# Substitutions in an antibody Fv directed at a helix-turn-helix protein

The target was a helix-turn-helix DNA binding domain protein: MASKAKCETTEYAGMLRRMIRAYGRRVGDADVEDLAVMLEVQRELDAAIQAAVDSQRENHGRSWADIARATGTSRQAAQKKYGV

The starting binder was an antibody Fv: VH: EVQLVESGGGLVQPGGSLRLSCAASGFFFNIFLMNWVRQAPGKGLEWVGEIRSKESSYTTHYAESVKGRFTISRDDSKNSLYLQMNSLKTEDTAVYYCARYTDYSTDGGPGPEGLDPWGQGTTVTVSS VL: DIVMTQTPLSLSVTPGQPASISCKSSQSLLDEFEINLLNWVLQKPGQSPQRLIYEATQRLSGVPDRFSGSGSGTDFTLKISRVEAEDVGVYYCMQVYSRPTFGQGTKLEIK

A model of the two together, with the target as the first chain:
């Protein structure tokens, strides 16, 4: 359901994935320079993931083991990628 | 290895009650919306209802044909979904399926927006 | 609720011949990203339903390329270019634009 009033995070992720696929098709038929803008959007998503990890750690007490389990990596890899 | 397994079906008299269970494995059960769908003998598929995640306070929605008689619940700590059926009628006779509403997959499962996977189903017969 | 209407309800096909199933929805299934939120589901004899097509045209992994989906908005079609014995079963269209609803089903048989 496309209700904007209330949307669970998985539904939000589904919408985002559809938009990303549509964006890729659009960029693929656009100017080559539009790839640069698409890469900037990718960097913004990376920053959002970092912020989400920080919030999970800071506001919800998640351990690096919890982050690793959710992201499909080892504890050490998760800490190296998102720590500091 | 994403899997759903229903149980609890059986023979019951009209006006009776029955509780179905659905055991989930291979995915983060707690974040997904879950559904019950049924199929009467020789008939098509009919959506029964949904239960949302803890994020939406486990809100439920039901098809008009079962509203007030059926209750969906879940226990995220046991990766389990339930259907409590009360005041059963002969027209409730069906195979009952649980199904995950999939809006994304992180582990190579089926594609976006749809019901996937489905369990094998459990048969409920309401007859005197 | 969105009403889904399938035609035909029954289809008998000689092996190797094509089959075509129509599905119409009571309202548009097109989202704001120009994506149709329509699935095709197959229930083989004695089995639970399994998804074949999502977003009206996209095959799930493992679905043979003789299956193709088309259409947009309110009118959708599933085609099987060359029917095989393993394709027998009941085909449903299912919308997920809102609370899931199903077509009546189309029974495919080999003659």
């Amino acid at each position: 359901m496309a209700s904007k009033a209330k949307c669970e995070t998985t539904e939000y992720a589904g919408m985002l994935r559809r938009m990303i696929r549509a964006y890729g098709r659009r960029v693929g038929d656009a100017d080559v320079e539009d790839l640069a803008v698409m890469l900037e959007v990718q960097r913004e998503l990376d920053a959002a993931i970092q912020a989400a990890v920080d919030s999970q750690r800071e506001n919800h007490g998640r351990s690096w083991a919890d982050i690793a389990r959710a992201t499909g990596t080892s504890r050490q890899a998760a800490q190296k990628k998102y720590g500091v | 290895e994403v899997q759903l397994v229903e149980s609890g079906g059986g023979l019951v008299q009209p006006g009776g009650s029955l509780r179905l269970s659905c055991a989930a494995s291979g995915f983060f059960f707690n974040i997904f919306l879950m559904n019950w769908v049924r199929q009467a003998p020789g008939k098509g598929l009919e959506w029964v209802g949904e239960i949302r995640s803890k994020e939406s306070s486990y809100t439920t929605h039901y098809a008009e044909s079962v509203k007030g008689r059926f209750t969906i619940s879940r226990d995220d700590s046991k990766n389990s979904l339930y259907l409590q059926m009360n005041s059963l009628k002969t027209e409730d006779t069906a195979v009952y399926y649980c199904a995950r509403y999939t809006d994304y997959s992180t582990d190579g499962g089926p594609g976006p927006e749809g019901l996937d996977p489905w369990g094998q189903g459990t048969t409920v017969t309401v007859s005197s | 609720d969105i009403v889904m209407t399938q035609t035909p309800l029954s289809l008998s096909v000689t092996p190797g011949q094509p089959a075509s199933i129509s599905c119409k929805s009571s309202q548009s299934l097109l989202d704001e990203f120009e994506i149709n939120l329509l699935n095709w589901v197959l229930q083989k004899p004695g089995q639970s339903p399994q998804r074949l097509i999502y977003e009206a045209t996209q095959r799930l992994s493992g679905v043979p390329d003789r299956f193709s989906g088309s259409g947009s908005g309110t009118d959708f079609t599933l085609k099987i270019s060359r029917v095989e014995a393993e394709d027998v079963g009941v085909y449903y269209c299912m919308q997920v634009y809102s609370r899931p609803t199903f077509g009546q089903g189309t029974k495919l048989e080999i003659k």

Binder residues carry the prefix H: or L: for the heavy or light chain, target residues carry none, and numbering is sequential along each chain. All structures and outcomes here were computed rather than measured.

The modelled site centred on a helical stretch of the target and the loop residue E8 just before it. At the acidic end, CDR-H2 surrounded E8 and reached T9 and E11, while CDR-H1 rested against T10. CDR-H3 ran along the helix from T10 to R18. At the basic end, the light chain met R18 and R21 and also covered M15 and M19. Each round compared a variant with the incumbent, the best design up to that point.

## Round 1

The predicted verdict on H:I31->Y/H:S56->E was greatly reduced binding. In the starting design, H:I31 lay against T10 and H:S56 hydrogen-bonded to E8. The variant could not be placed reliably on the target. A new carboxylate beside E8 may have been repelled, or the tyrosine may have crowded T10, but the pairing left the cause unresolved.

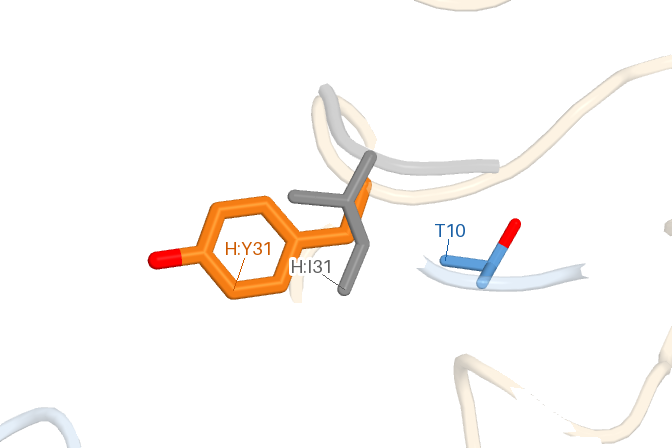
H:I31->Y near T10, with the variant laid onto the earlier design's pose; in the close-ups, old side chains are gray, new ones orange and target residues blue. Here and below, any dashes link polar atoms that lie close in one sampled model; the description keeps to bonds found in a majority of the models.

## Round 2

With H:R52->Y/L:Y97->L, the modelled complex seemed more loosely bound. H:R52 in CDR-H2 had formed salt bridges with E8 and E11, whereas L:Y97 in CDR-L3 had no consistent contact. No dependable binding geometry emerged for the variant. Loss of the positive charge was a plausible cause, although the light-chain substitution could also have contributed.

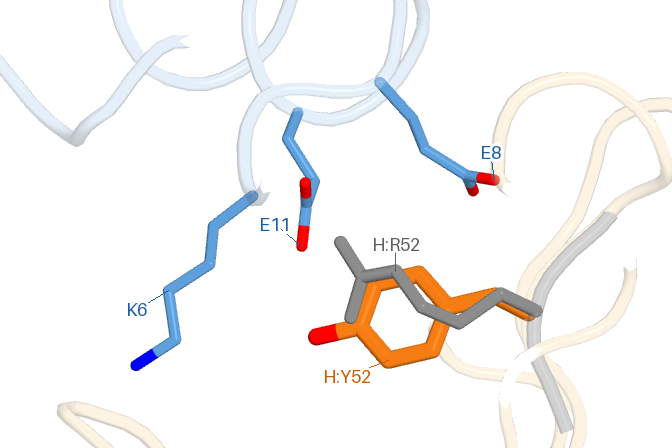
H:R52->Y with target residues K6, E8 and E11.

## Round 3

Against the incumbent, H:D103->N was predicted to be about equivalent. This CDR-H3 aspartate had hydrogen-bonded to T10 and the backbone of E11 while touching T10 and G14. Asparagine kept only the packing against T10, and its own backbone formed a hydrogen bond to R17. The charge appeared dispensable, but the starting design remained the incumbent.

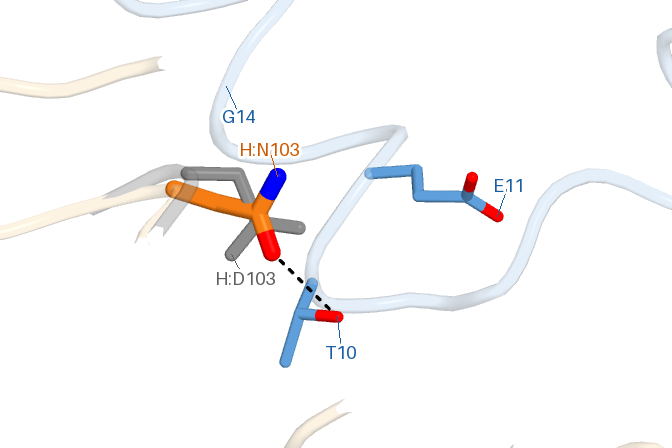
H:D103->N with target residues T10, E11 and G14.

## Round 4

The computed verdict on H:E55->Q was reduced binding. The CDR-H2 glutamate had lain against E8 and T9, hydrogen-bonding to the side chain and backbone of T9. Glutamine preserved those bonds and removed the like-charge pairing with E8, but lost the packing against T9. The fit to T9 may have mattered more than the apparent repulsion.

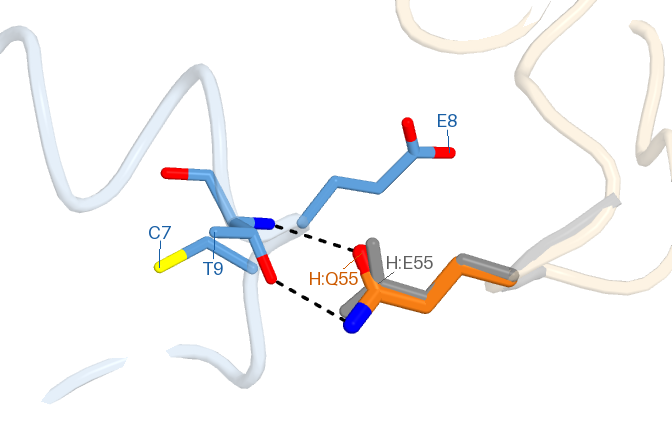
H:E55->Q beside C7, E8 and T9 of the target.

## Round 5

With H:S56->H, the predicted complex seemed far more loosely bound. Serine had nestled against E8 and hydrogen-bonded to it, while the histidine variant found no reliable placement. Histidine can also donate a hydrogen bond, so the difficulty was probably the size of its ring in a space suited to a hydroxyl.

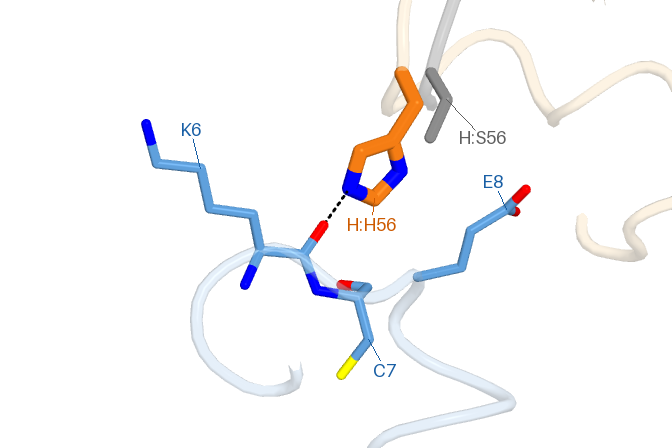
H:S56->H beside K6, C7 and E8 of the target.

## Round 6

Relative to the incumbent, H:R52->M was predicted to be far worse. Methionine is long and flexible like arginine, but cannot form its salt bridges with E8 and E11, and the variant's position on the target was uncertain. Together with round 2, this suggested that hydrophobic bulk could not replace a positive charge beside these glutamates.

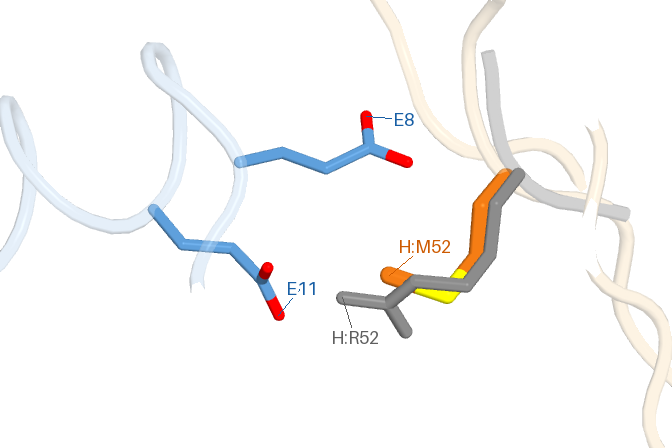
H:R52->M near E8 and E11, with the variant laid onto the earlier design's pose.

## Round 7

The predicted verdict on H:D103->I was improved binding. Isoleucine gave up the aspartate's hydrogen bonds to T10 and E11, settled against A13, G14 and R17, and hydrogen-bonded to R17 through its backbone. Asparagine had made that backbone bond without benefit, so the gain probably came from covering the small residues A13 and G14 with a nonpolar side chain.

Nearby, H:I31 exchanged its packing against T10 for a backbone hydrogen bond, H:F32 came against T10, and H:Y104 left R17. This variant became the incumbent.

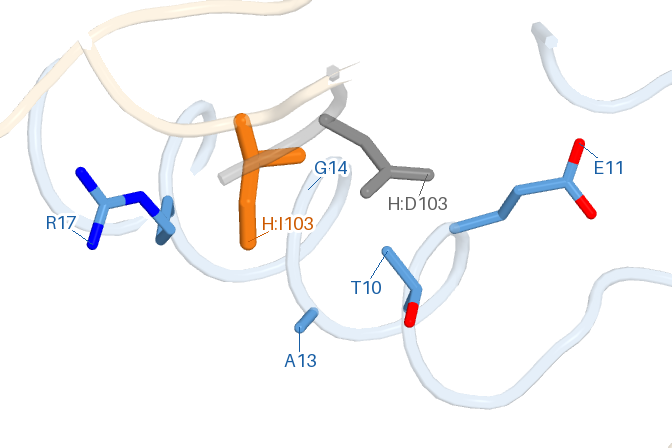
H:D103->I with target residues T10, E11, A13, G14 and R17.

## Round 8

With H:P112->G/L:I35->T, the modelled complex seemed more tightly bound. The CDR-H3 proline had only grazed R21, and glycine made no consistent contact. In CDR-L1, threonine lay against R18 as isoleucine had. The backbone of L:F33 gained a hydrogen bond to R25, while H:E113 lost contact with G14. A more flexible loop or a more polar neighbour for R18 could have helped, but neither substitution was tested alone. Both were carried forward.

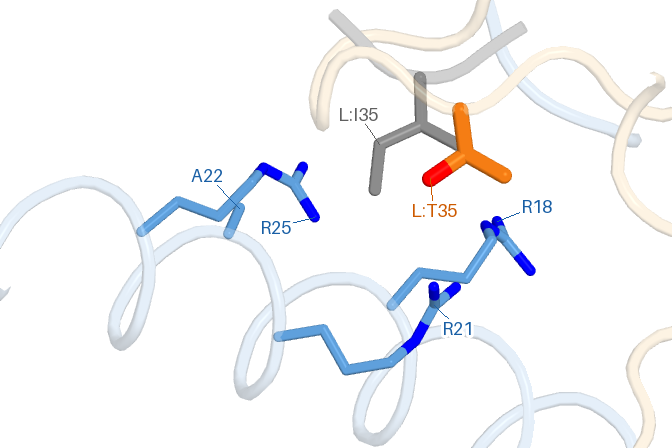
L:I35->T with target residues R18, R21, A22 and R25.

## Round 9

Compared with the incumbent, H:L33->I was predicted to bind better. Leucine and isoleucine at this CDR-H1 position both rested against E8 and E11, and elsewhere H:E113 regained its contact with G14. Branching closer to the backbone may have adjusted the fit, although the local contacts did not explain the gain. The substitution was kept.

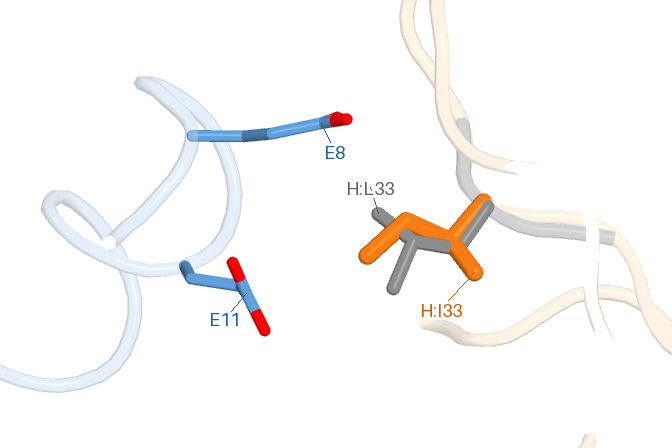
H:L33->I beside E8 and E11 of the target.

## Round 10

The computed verdict on H:G112->Q was reduced binding. Glycine had lightly brushed R17, and glutamine found no lasting partner. H:I31 also reverted from a backbone hydrogen bond with T10 to simple packing. With so little direct contact at H:112, an effect on the shape of CDR-H3 seemed the likelier explanation.

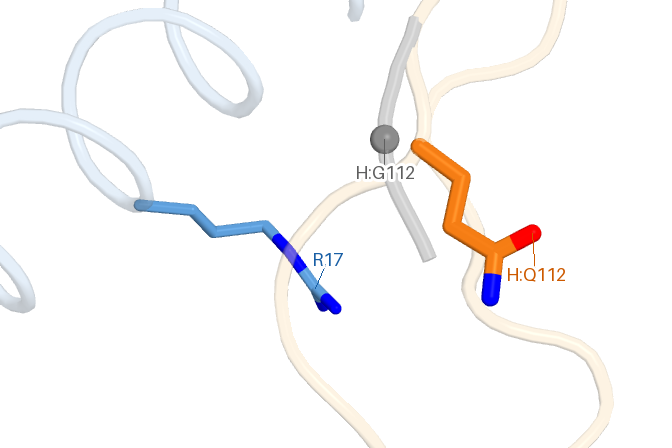
H:G112->Q near target residue R17.

## Round 11

With H:G111->W/L:D31->Y, the predicted complex seemed more loosely bound. Where glycine had skimmed R17, tryptophan packed against it and added a backbone hydrogen bond. In CDR-L1, tyrosine still touched R18 but lacked the aspartate's salt bridge.

Elsewhere, H:R52 gained a salt bridge with E8, H:I31 traded its hydrogen bond to T10 for packing, H:F32 left T10, and H:E113 left G14. Losing the charge pair at R18 may have outweighed the additions, though either substitution could have been responsible.

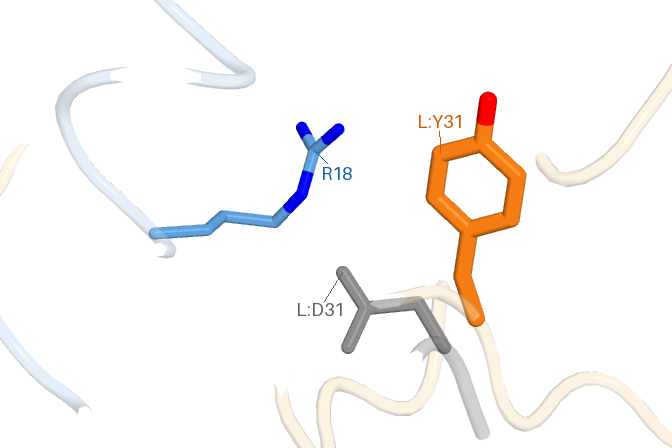
L:D31->Y beside target residue R18.

## Round 12

Against the incumbent, H:E55->A was predicted to be far worse. Alanine retained neither the hydrogen bonds to T9 nor the packing against E8 and T9, and neighbouring H:S56 no longer packed against E8. As with glutamine, relief of charge repulsion apparently failed to repay the lost contact.

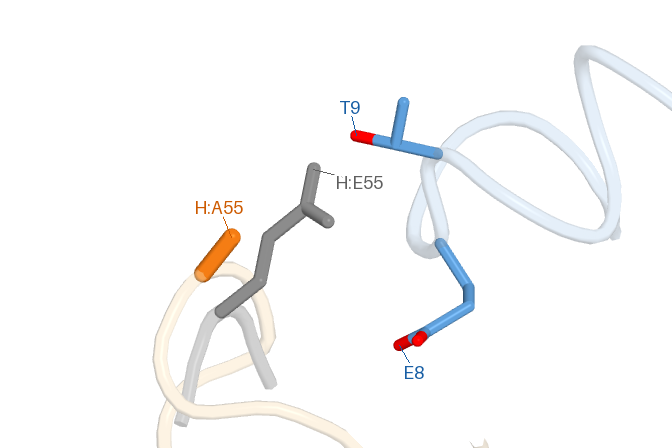
H:E55->A with target residues E8 and T9.

## Round 13

The predicted verdict on H:F28->V was reduced binding. In the incumbent, this CDR-H1 phenylalanine reached R69 and A70, on a helical segment apart from the main site. Valine made no consistent contact, presumably because it was too short. The contacts of H:F32 with T10 and H:E113 with G14 also disappeared.

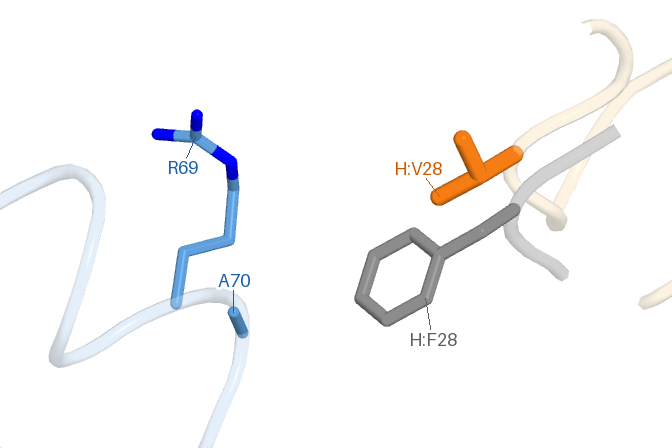
H:F28->V with target residues R69 and A70.

## Round 14

With H:E55->S, the modelled complex seemed more loosely bound. Serine only grazed E8 and T9, without the glutamate's hydrogen bonds, and H:S56 again lost its packing against E8. The penalty was milder than for alanine, but a short polar group appeared to lack the reach this position required.

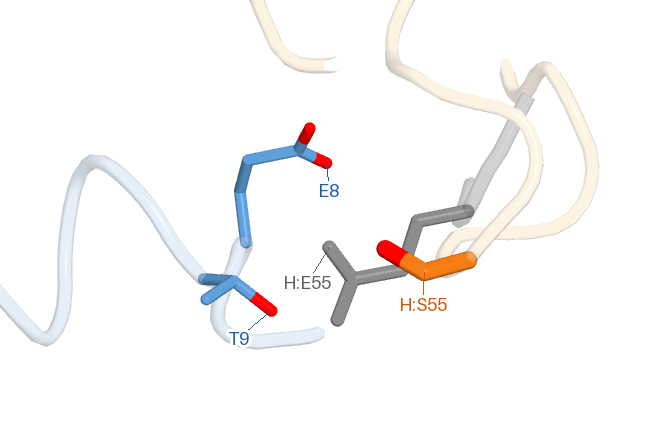
H:E55->S beside E8 and T9 of the target.

## Round 15

Relative to the incumbent, H:I33->E was predicted to be far worse. Isoleucine had lain against E8 and E11, and glutamate put a negative charge next to both. That repulsion probably outweighed its new salt bridge with K4. In addition, H:F32 left T10, H:I31 swapped its hydrogen bond there for packing, and H:Y104 returned to R17.

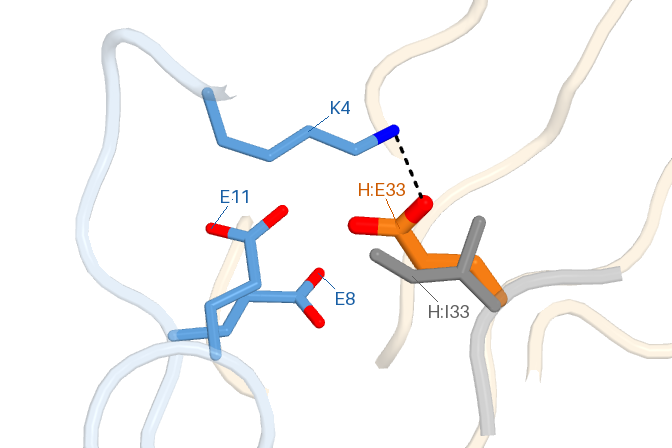
H:I33->E with target residues K4, E8 and E11.

## Round 16

The computed verdict on H:S53->F/H:E113->S was greatly reduced binding. H:S53 in CDR-H2 had hydrogen-bonded to E8 through its backbone and hydroxyl, while H:E113 in CDR-H3 had touched G14 and formed a salt bridge with R18. The variant yielded no trustworthy arrangement of the complex. Crowding at E8 and loss of charge pairing at R18 were both plausible, and could not be separated.

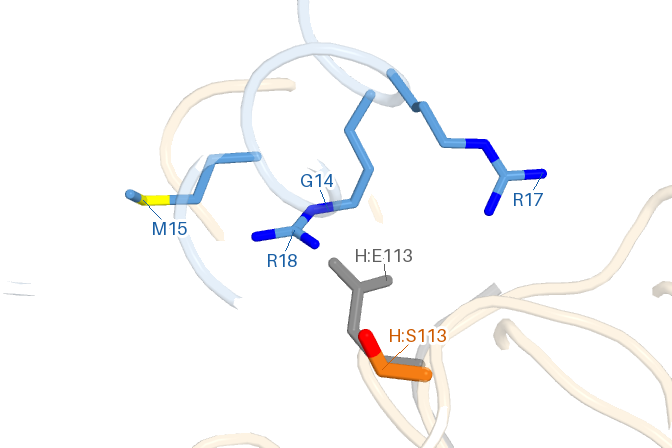
H:E113->S with target residues G14, M15, R17 and R18.

## Round 17

With H:Y104->G/H:E113->D, the predicted complex seemed about as tightly bound. The tyrosine had no consistent contact in the incumbent, and glycine merely brushed R17. Aspartate kept the salt bridge with R18 but lost the glutamate's packing, and L:D31 also ceased to pack against R18. Charge may therefore have mattered more than length at H:113, unless the substitutions offset each other. The incumbent was retained.

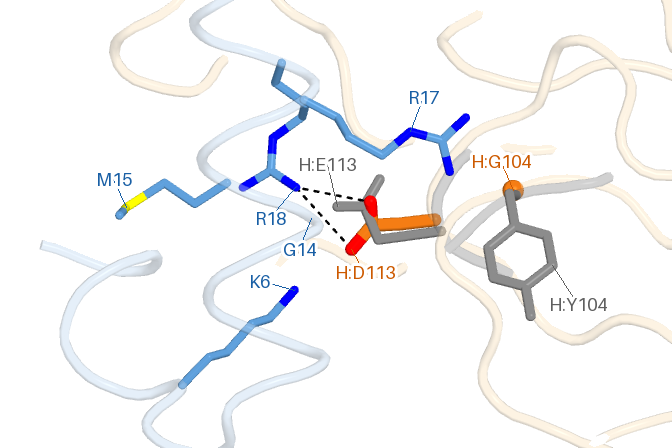
H:Y104->G/H:E113->D with target residues K6, G14, M15, R17 and R18.

## Round 18

Compared with the incumbent, H:F32->S/H:S53->N was predicted to be far worse. Serine lost the phenylalanine's contact with T10, whereas asparagine preserved the hydrogen bonds to E8 and added packing. H:E113 left G14, and the charge of H:E55 no longer lay close to E8. Removal of the aromatic ring may have unsettled CDR-H1, but the contacts did not fully explain so large a loss, and neither substitution was isolated.

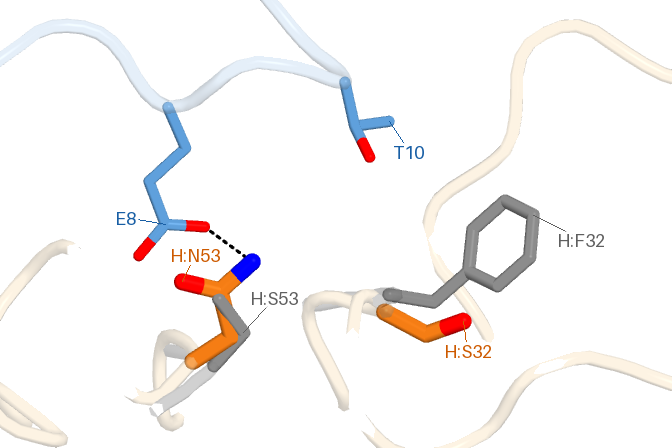
H:F32->S/H:S53->N with target residues E8 and T10.

## The final design

The best design was the incumbent established in round 9: VH: EVQLVESGGGLVQPGGSLRLSCAASGFFFNIFIMNWVRQAPGKGLEWVGEIRSKESSYTTHYAESVKGRFTISRDDSKNSLYLQMNSLKTEDTAVYYCARYTIYSTDGGPGGEGLDPWGQGTTVTVSS VL: DIVMTQTPLSLSVTPGQPASISCKSSQSLLDEFETNLLNWVLQKPGQSPQRLIYEATQRLSGVPDRFSGSGSGTDFTLKISRVEAEDVGVYYCMQVYSRPTFGQGTKLEIK

It carried H:L33->I/H:D103->I/H:P112->G/L:I35->T and was predicted to bind far better than the starting design. Confidence in its modelled interface was moderate.

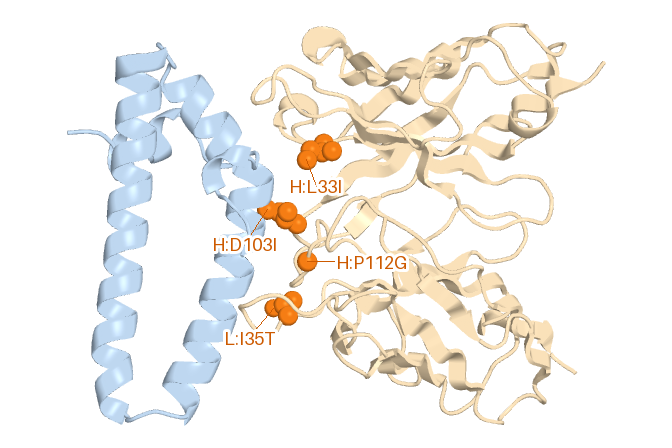
The whole final complex, with the target pale blue, the binder pale orange and the side chains that differ from the start shown as orange spheres.

## What this target wants from a binder

At the acidic end of the site, the predictions favored a closely fitted, polar CDR-H2. This meant arginine at H:52 beside E8 and E11, a small hydrogen-bonding serine at H:56, and glutamate at H:55 to engage T9, despite its proximity to E8. Serine at H:53 also held E8, although it was replaced only in paired substitutions.

Nonpolar side chains were favored at H:103, where isoleucine covered A13 and G14, and at H:33, where isoleucine outranked leucine. Phenylalanine at H:28 extended the interface to R69 and A70, and another at H:32 rested against T10.

At the basic end, the preferred model placed the acids H:E113 and L:D31 against R18 and L:E55 against R21, with L:F33 covering M15 and M19 and L:L37 touching R18. The last three positions were never varied. Glycine at H:112 and threonine at L:35 were favored as a pair.

The predictions argued against neutralizing H:52, shortening or neutralizing H:55, enlarging H:56, shrinking H:28, or placing an acid at H:33 or glutamine at H:112. Variants that removed an acidic partner of R18 also fared worse, though each carried a second substitution.